The target is a bacterial putative 3-methyladenine DNA glycosylase.

Target sequence: MDQRYKKDFYTRDVLSVAPDLVGSFLVRRFEDNRVVKGIITEVEAYRGIEDLASHASKGRTKRTEIMFANGGYAYIYLIYGIHWMLNIVTGAEDNPQAVLVRGVNGFYGPGRLTRHLRIDSSFYGEDLCVSNRLWIEKRKTRPSIKTGPRIGIDYAGEYWAGVPWRFWID

Starting minibinder sequence: NEEEEQAANAAEIERLRAELTRRAKGLNPANRQRISKLWHELSDAAGEGLPLKDTVKALREILEVLKRYEREDAAQ

This is the structural model for those sequences.
Amino acid sequence: MDQRYKKDFYTRDVLSVAPDLVGSFLVRRFEDNRVVKGIITEVEAYRGIEDLASHASKGRTKRTEIMFANGGYAYIYLIYGIHWMLNIVTGAEDNPQAVLVRGVNGFYGPGRLTRHLRIDSSFYGEDLCVSNRLWIEKRKTRPSIKTGPRIGIDYAGEYWAGVPWRFWID
Amino acid sequence: NEEEEQAANAAEIERLRAELTRRAKGLNPANRQRISKLWHELSDAAGEGLPLKDTVKALREILEVLKRYEREDAAQ
């Protein structure tokens, strides 16, 4: 697993990690040992208790507990009872930050990608540095990354809805 | 059967979410934020186990609030 990002990659600030994840490979190994690698095409950064769009703004709860861990863990939650959302915890312990994976090559949309990759609640707290079933591998080339506002967070107010913390490639 | 009903509810949730997303873009910022807050609260409840059919009902209620805001904005 020489290509796998390690703990020191994930413990950086989310605004450094998120753009570095674009173009990287999300790798899923299934129980029959079939392996799928997809290029991460779109992510969003959620940064700290102060970020009113982040689940962390509500503080430490049973749901958000993993966001307060050191970087490198999966944070999984169910939206509308129908879609699992895959988030990657970043930053230092007690500094809750996460990257939402919104798109993987061929599977655009955060619910579509997790359905295709069969990622569910059992992945909550998965350690991407050692997992046998989910990890991220270093990108081969640096793509030209676009930036803009995050999607679907108007509830967070004008300032937080406007920060350019979505990163993607076409 | 139960599996078919859950699939139908999930499909309706997707349809309602798409419609709400599209229509909310036309609201003034204050009303867009109000709709977004209602929607966010429902998303949390649904993630914590609210049955899918109750999620559908709640999304339809939010859509009716949105339509009321559309009429109010158009009347100004």

None of these binders has been made or tested, so all structures and binding effects are predictions.

## Trial 1

With Q to R at position 33, L to M at position 38 and W to M at position 39, the binder's hold is predicted to loosen greatly relative to the start.

In the starting binder's second helix, Q33 rests against target Y155, W39 contacts and hydrogen-bonds to target Y80, and L38 has no steady target partner. The variant cannot be placed reliably, so the cause is unclear. The start remains the current lead.

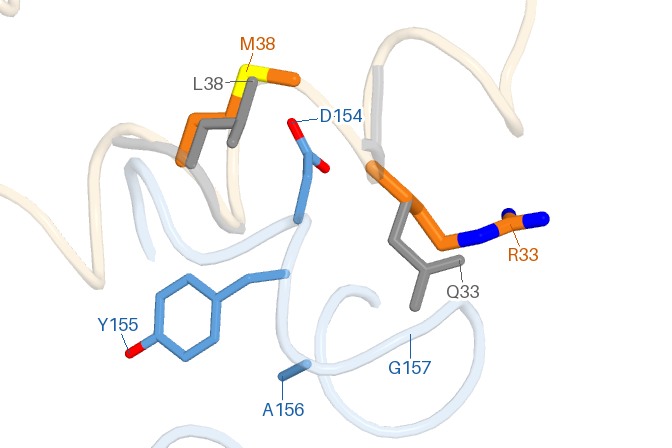
Replacements Q to R at position 33 and L to M at position 38 are overlaid on the earlier pose, old side chains gray and new ones orange, with target D154, Y155, A156 and G157 in blue. The close-ups each come from a single predicted structure, whose polar contacts are dashed; the text follows the consensus of the predictions, so the two can differ.

## Trial 2

For predicted binding, Q to F at position 33 with H to G at position 40 is very harmful.

Both original residues lean on target Y155, and no dependable pose emerges without them. Glycine removes the histidine ring and may destabilize the helix, though its effect is not isolated here.

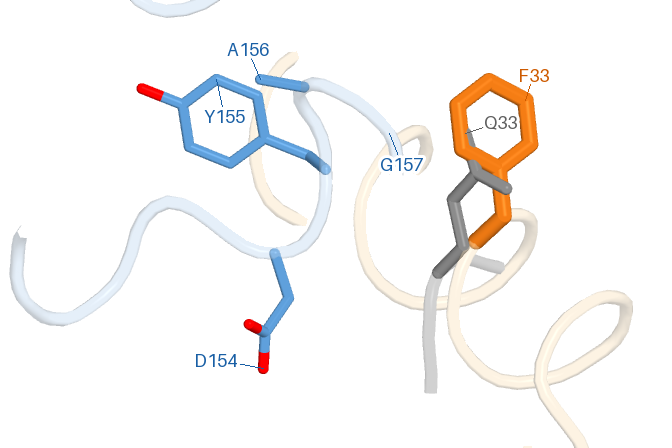
Q to F at position 33 is shown near target D154, Y155 and G157.

## Trial 3

Combining H to F at position 40 with G to D at position 47 reduces predicted affinity.

Binder H40 lies against target Y155, while binder G47 only grazes target L78 and G81. Aspartate may be awkward beside that nonpolar patch, and phenylalanine lacks histidine's polar nitrogens, but the new pose is too uncertain to support either explanation.

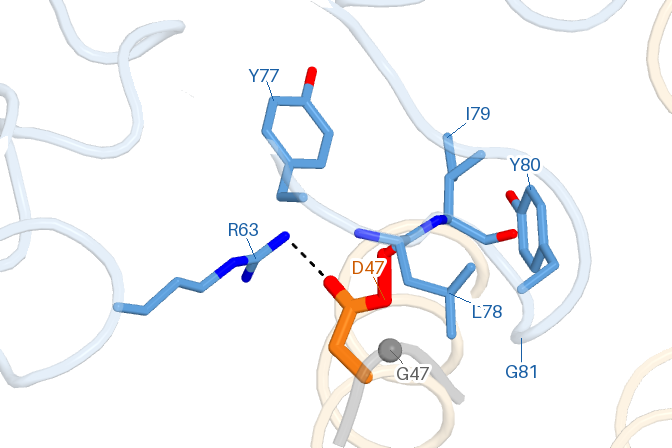
G to D at position 47 is shown with target R63, L78, Y80 and G81.

## Trial 4

With R to Y at position 17, K to I at position 37 and L to W at position 52, binding is expected to stay about level with the current lead.

Each keeps its target partners: Y80 for position 17, Y155 for 37, and G81 and I82 for 52. Binder Y17 adds a hydrogen bond to target Y80, and W52 adds one to the target G81 backbone, but binder W39 loses its bond to Y80. These shifts may offset each other, and the replacements are not kept.

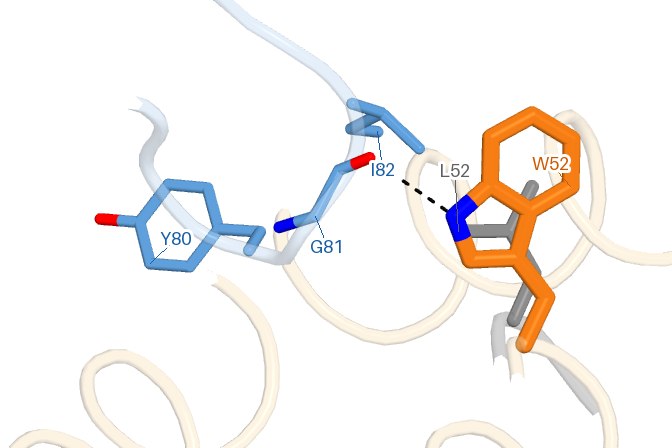
L to W at position 52 appears beside target Y80, G81 and I82.

## Trial 5

Given E to R at position 14 and H to Y at position 40, the modelled hold loosens sharply.

E14, in the binder's first helix, touches target I82 and H83 and hydrogen-bonds to the latter. Arginine reverses its charge, while tyrosine enlarges the ring facing target Y155. Either could be disruptive, and there is no trustworthy pose to distinguish them.

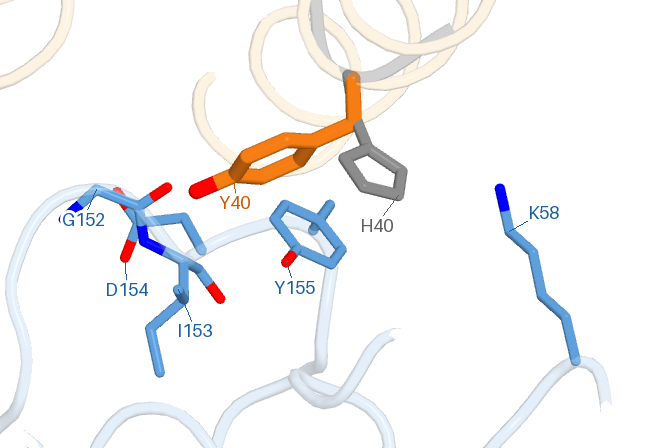
H to Y at position 40 is overlaid on the earlier pose near target K58 and Y155.

## Trial 6

For predicted binding, R to S at position 32, W to M at position 39 and D to M at position 44 are together very damaging.

Binder R32 forms a salt bridge with target D154, and binder D44 pairs with target K58 and R63. Neutral side chains cannot maintain these pairings, and the tryptophan ring against target Y80 goes too. Lost charge matching is a plausible cause, although the bound arrangement is unresolved.

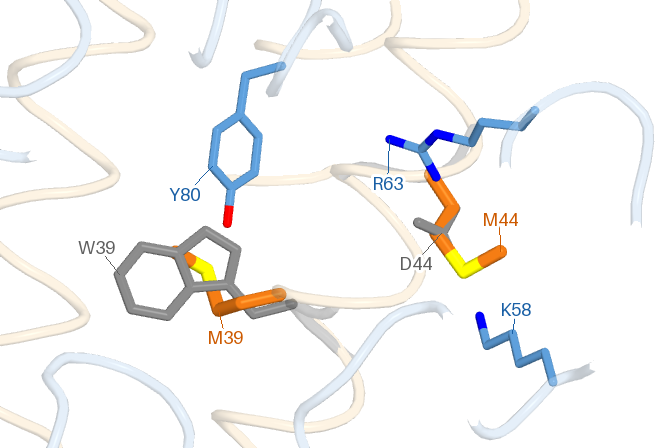
D to M at position 44 and W to M at position 39 are overlaid on the earlier pose with target K58, R63 and Y80.

## Trial 7

The combination of E to K at position 14, D to T at position 44 and A to G at position 46 greatly reduces predicted affinity.

The binder gives up the acid facing target H83, the acid pairing with target K58 and R63, and a methyl group against target Y80. No clear pose results, but losing both acids near a basic surface looks the likelier problem.

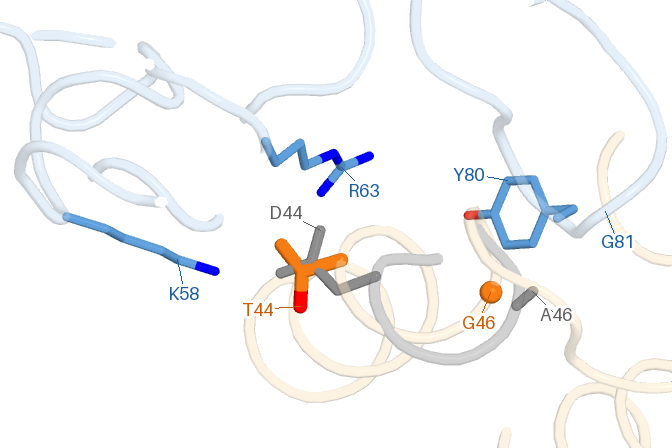
A to G at position 46 and D to T at position 44 are overlaid on the earlier pose with target K58, R63, Y80 and G81.

## Trial 8

With E to M at position 14, R to H at position 32 and W to Y at position 39, binding is expected to fall far below the current lead, which is still the start.

The original residues make polar contacts with target H83, D154 and Y80, respectively. Methionine is a poor hydrogen-bond partner and histidine is mostly uncharged, which may explain the drop, but the new contacts cannot be assigned.

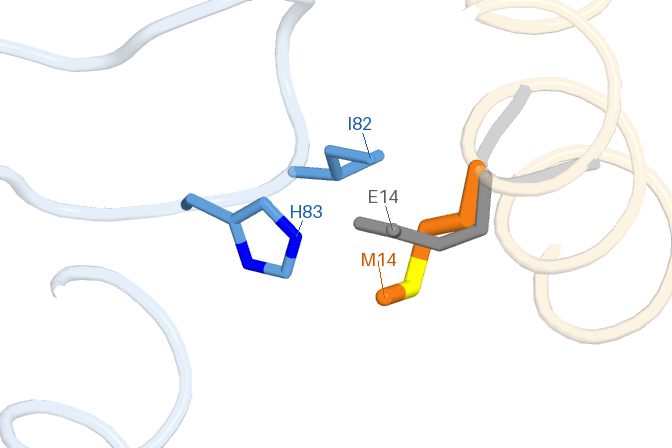
E to M at position 14 is overlaid on the earlier pose beside target I82 and H83.

## Trial 9

Given R to V at position 17 and W to R at position 39, the binder's hold is predicted to tighten greatly.

Both positions face target Y80. V17 preserves the close contact, and R39 keeps a hydrogen bond without tryptophan's packing. Binder S43 gains a backbone-to-backbone hydrogen bond with Y80 and binder L59 now meets that tyrosine, while binder R32 loses its snug fit against target D154.

Perhaps less bulk lets the Y80 loop settle closer, though neither replacement can be credited alone. Both carry forward into the new current lead.

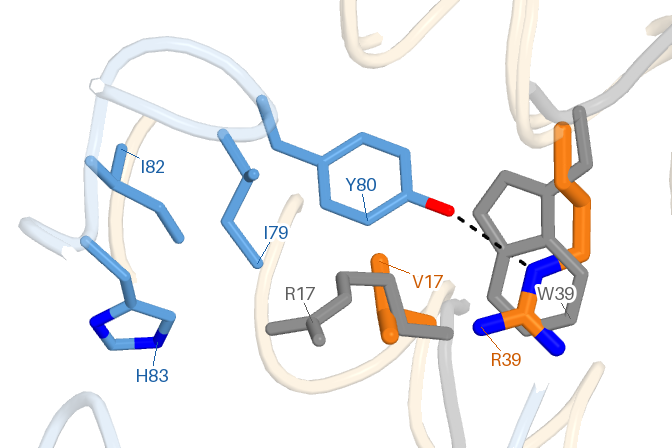
R to V at position 17 and W to R at position 39 appear with target I79, Y80, I82 and H83.

## Trial 10

For modelled binding, Q to N at position 33 with S to I at position 43 is very harmful.

Position 33 only brushes the target either way. I43 touches target I79 as well as Y80, but lacks serine's backbone hydrogen bond to Y80. Binder L42 gains contact with Y80, while binder E14 no longer nestles against target H83. The branched side chain may hold the loop out of position.

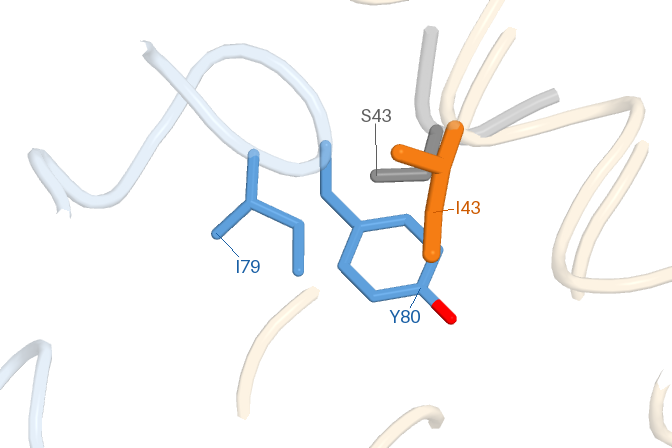
S to I at position 43 is shown beside target I79 and Y80.

## Trial 11

Pairing R to M at position 39 with L to Y at position 52 is roughly neutral for predicted affinity.

M39 exchanges arginine's hydrogen bond for packing against target Y80. Y52 still covers target G81 and I82 and adds a hydrogen bond to the G81 backbone. Binder R32 regains its fit against target D154, but binder I13 and L59 lose theirs against Y80. The trade appears even, and the current lead is unchanged.

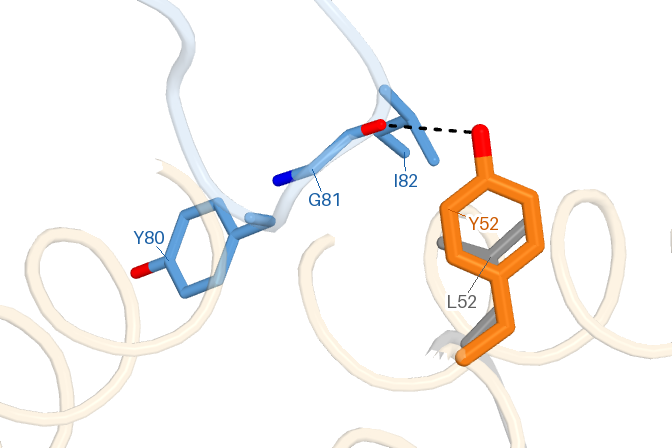
L to Y at position 52 appears beside target Y80, G81 and I82.

## Trial 12

With S to R at position 36 and H to S at position 40, binding is expected to drop far below the current lead.

Binder S36 hydrogen-bonds to the backbone of target D154 and Y155, and binder H40 supports Y155. Arginine is probably too long for the first role, and serine may be too short for the second. The variant has no convincing pose in which to check this.

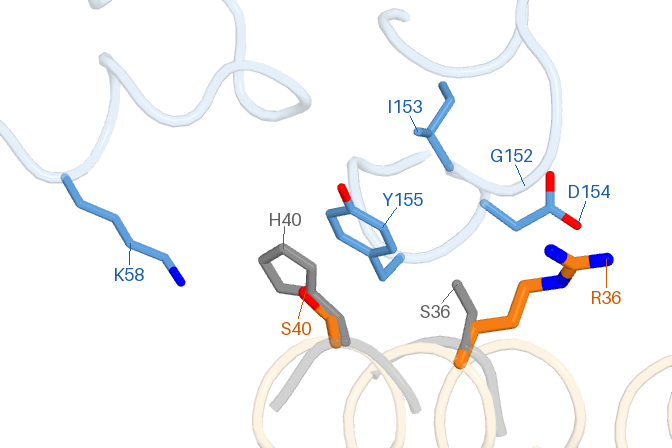
S to R at position 36 and H to S at position 40 appear with target K58, D154 and Y155.

## Trial 13

Given Q to R at position 33, R to M at position 39 and A to G at position 46, the binder's hold is predicted to tighten.

Where glutamine only skims the surface, R33 lies along target Y155 and G157, plausibly thanks to its longer reach. M39 hydrogen-bonds to target Y80 through its backbone, and G46 gives up most of alanine's contact there. Binder R32 and L42 gain packing against target D154 and Y80, respectively, while binder K37 and L59 lose theirs against Y155 and Y80.

All three replacements enter the current lead and share the credit. Each of these residues also appears in a much poorer variant, in trial 1 or 7, so the surrounding sequence evidently matters.

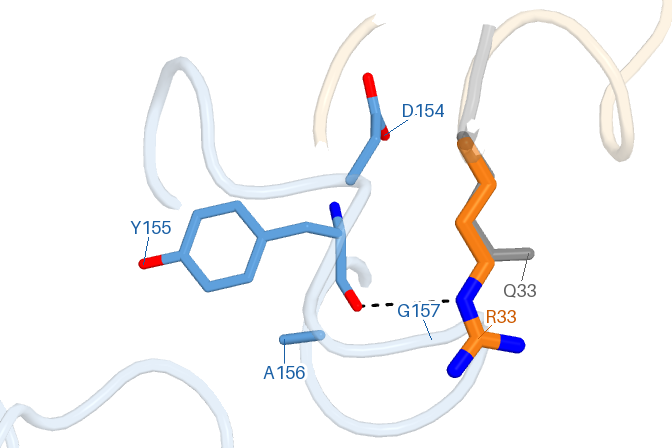
Q to R at position 33 is shown near target D154, Y155 and G157.

## Trial 14

For predicted binding, V to L at position 17, S to F at position 36 and G to Q at position 46 are together very harmful.

L17 still touches target Y80, and Q46 reaches target Y80 and G81. F36 meets target G152 and D154 but loses serine's hydrogen bonds. The bonds from binder E14 to target H83 and binder S43 to Y80 also disappear, although E14 gains a salt bridge with target R112. Added bulk may be shifting the whole interface.

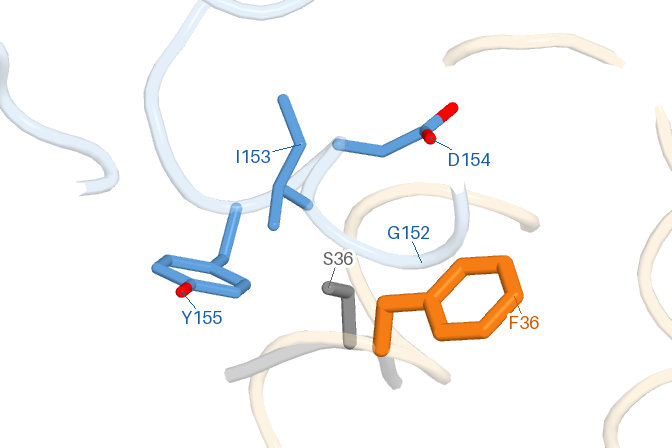
S to F at position 36 appears with target G152, D154 and Y155.

## Trial 15

Combining R to Q at position 33 with S to N at position 43 greatly reduces computed affinity.

Q33 keeps contact with target Y155 but loses G157. N43 reaches target I79 and bonds to the Y80 backbone, yet the backbone-to-backbone bond is gone, as is binder M39's bond to Y80. As in trial 10, a larger residue at position 43 seems to disturb the loop's fit.

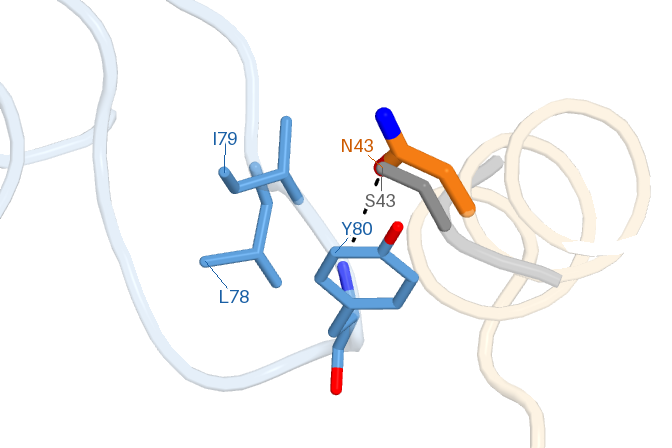
S to N at position 43 is shown beside target L78, I79 and Y80.

## Trial 16

With R to W at position 32, S to Y at position 36 and L to I at position 59, binding is expected to decrease steeply from the current lead.

W32 touches target D154 but cannot form arginine's salt bridge. Y36 contacts target G152 without serine's hydrogen bonds, and I59 loses a marginal contact with target Y80. Binder E14 also loses its bond to target H83. Aromatic bulk appears a poor substitute for these polar contacts.

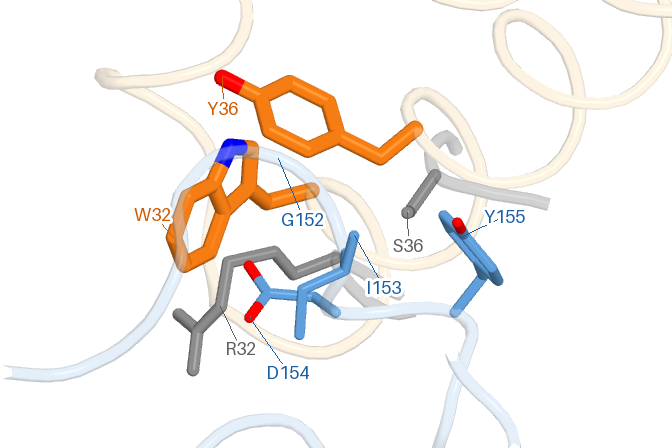
S to Y at position 36 and R to W at position 32 appear with target G152, D154 and Y155.

## Trial 17

Given P to K at position 29 and G to A at position 46, the modelled hold loosens.

Unlike proline, K29 engages the target, forming a salt bridge with E158, and A46 restores contact with target Y80. However, binder E14 loses its contacts with target H83 and its salt bridge to target R115. Those distant losses may outweigh the local gains.

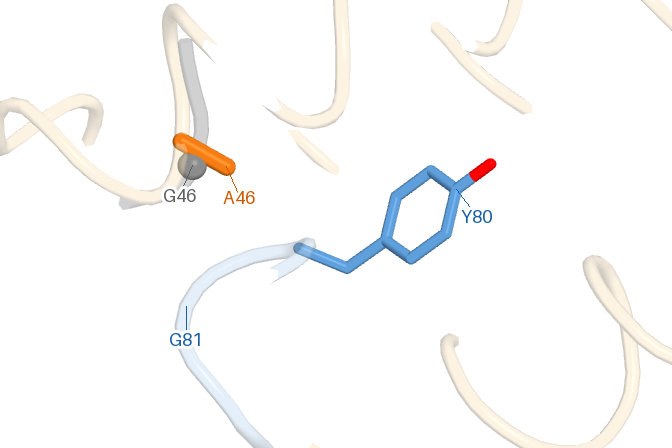
G to A at position 46 is shown beside target Y80 and G81.

## Trial 18

For predicted binding, S to N at position 43 with V to I at position 56 is harmful.

Position 56, in the binder's third helix, has no steady target contact either way. N43 touches target I79 and hydrogen-bonds to Y80, but the bonds from the binder backbone at positions 39 and 43 are again lost. This suggests that asparagine's new bonds do not make up for serine's close fit.

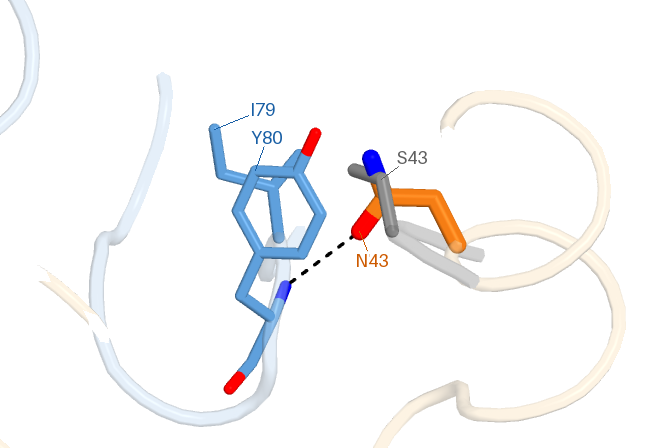
S to N at position 43 appears beside target I79 and Y80.

## The overall best and what the target wants

The best predicted design comes from trial 13 and differs from the start by V17, R33, M39 and G46.

Final sequence: NEEEEQAANAAEIERLVAELTRRAKGLNPANRRRISKLMHELSDAGGEGLPLKDTVKALREILEVLKRYEREDAAQ

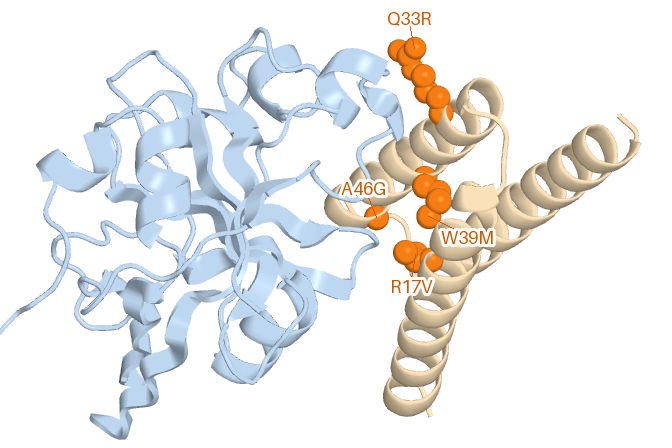
The final complex shows the target in pale blue and the binder in pale orange, with side chains that differ from the start as orange spheres.

The predictions favor a binder that fits closely against two target loops. Around target Y80, G81 and I82, they favor nonpolar side chains at binder positions 13, 17, 42 and 52, with a small serine at 43 allowing a backbone hydrogen bond. Position 39 accepts arginine or methionine alongside V17, and variants with aromatics at 52 show no net gain.

At the target's D154 and Y155 loop, they favor binder S36 for its bonds to the backbone, with H40 and R33 against Y155. Complementary charges complete the interface: binder R32 with target D154, binder D44 with target K58 and R63, and binder E14 with target R115, plus its hydrogen bond to H83.

The predictions argue against enlarging positions 36 or 43, replacing H40, or removing the charges at 14, 32 and 44. Since every trial combines replacements, these preferences are inferred from recurring patterns.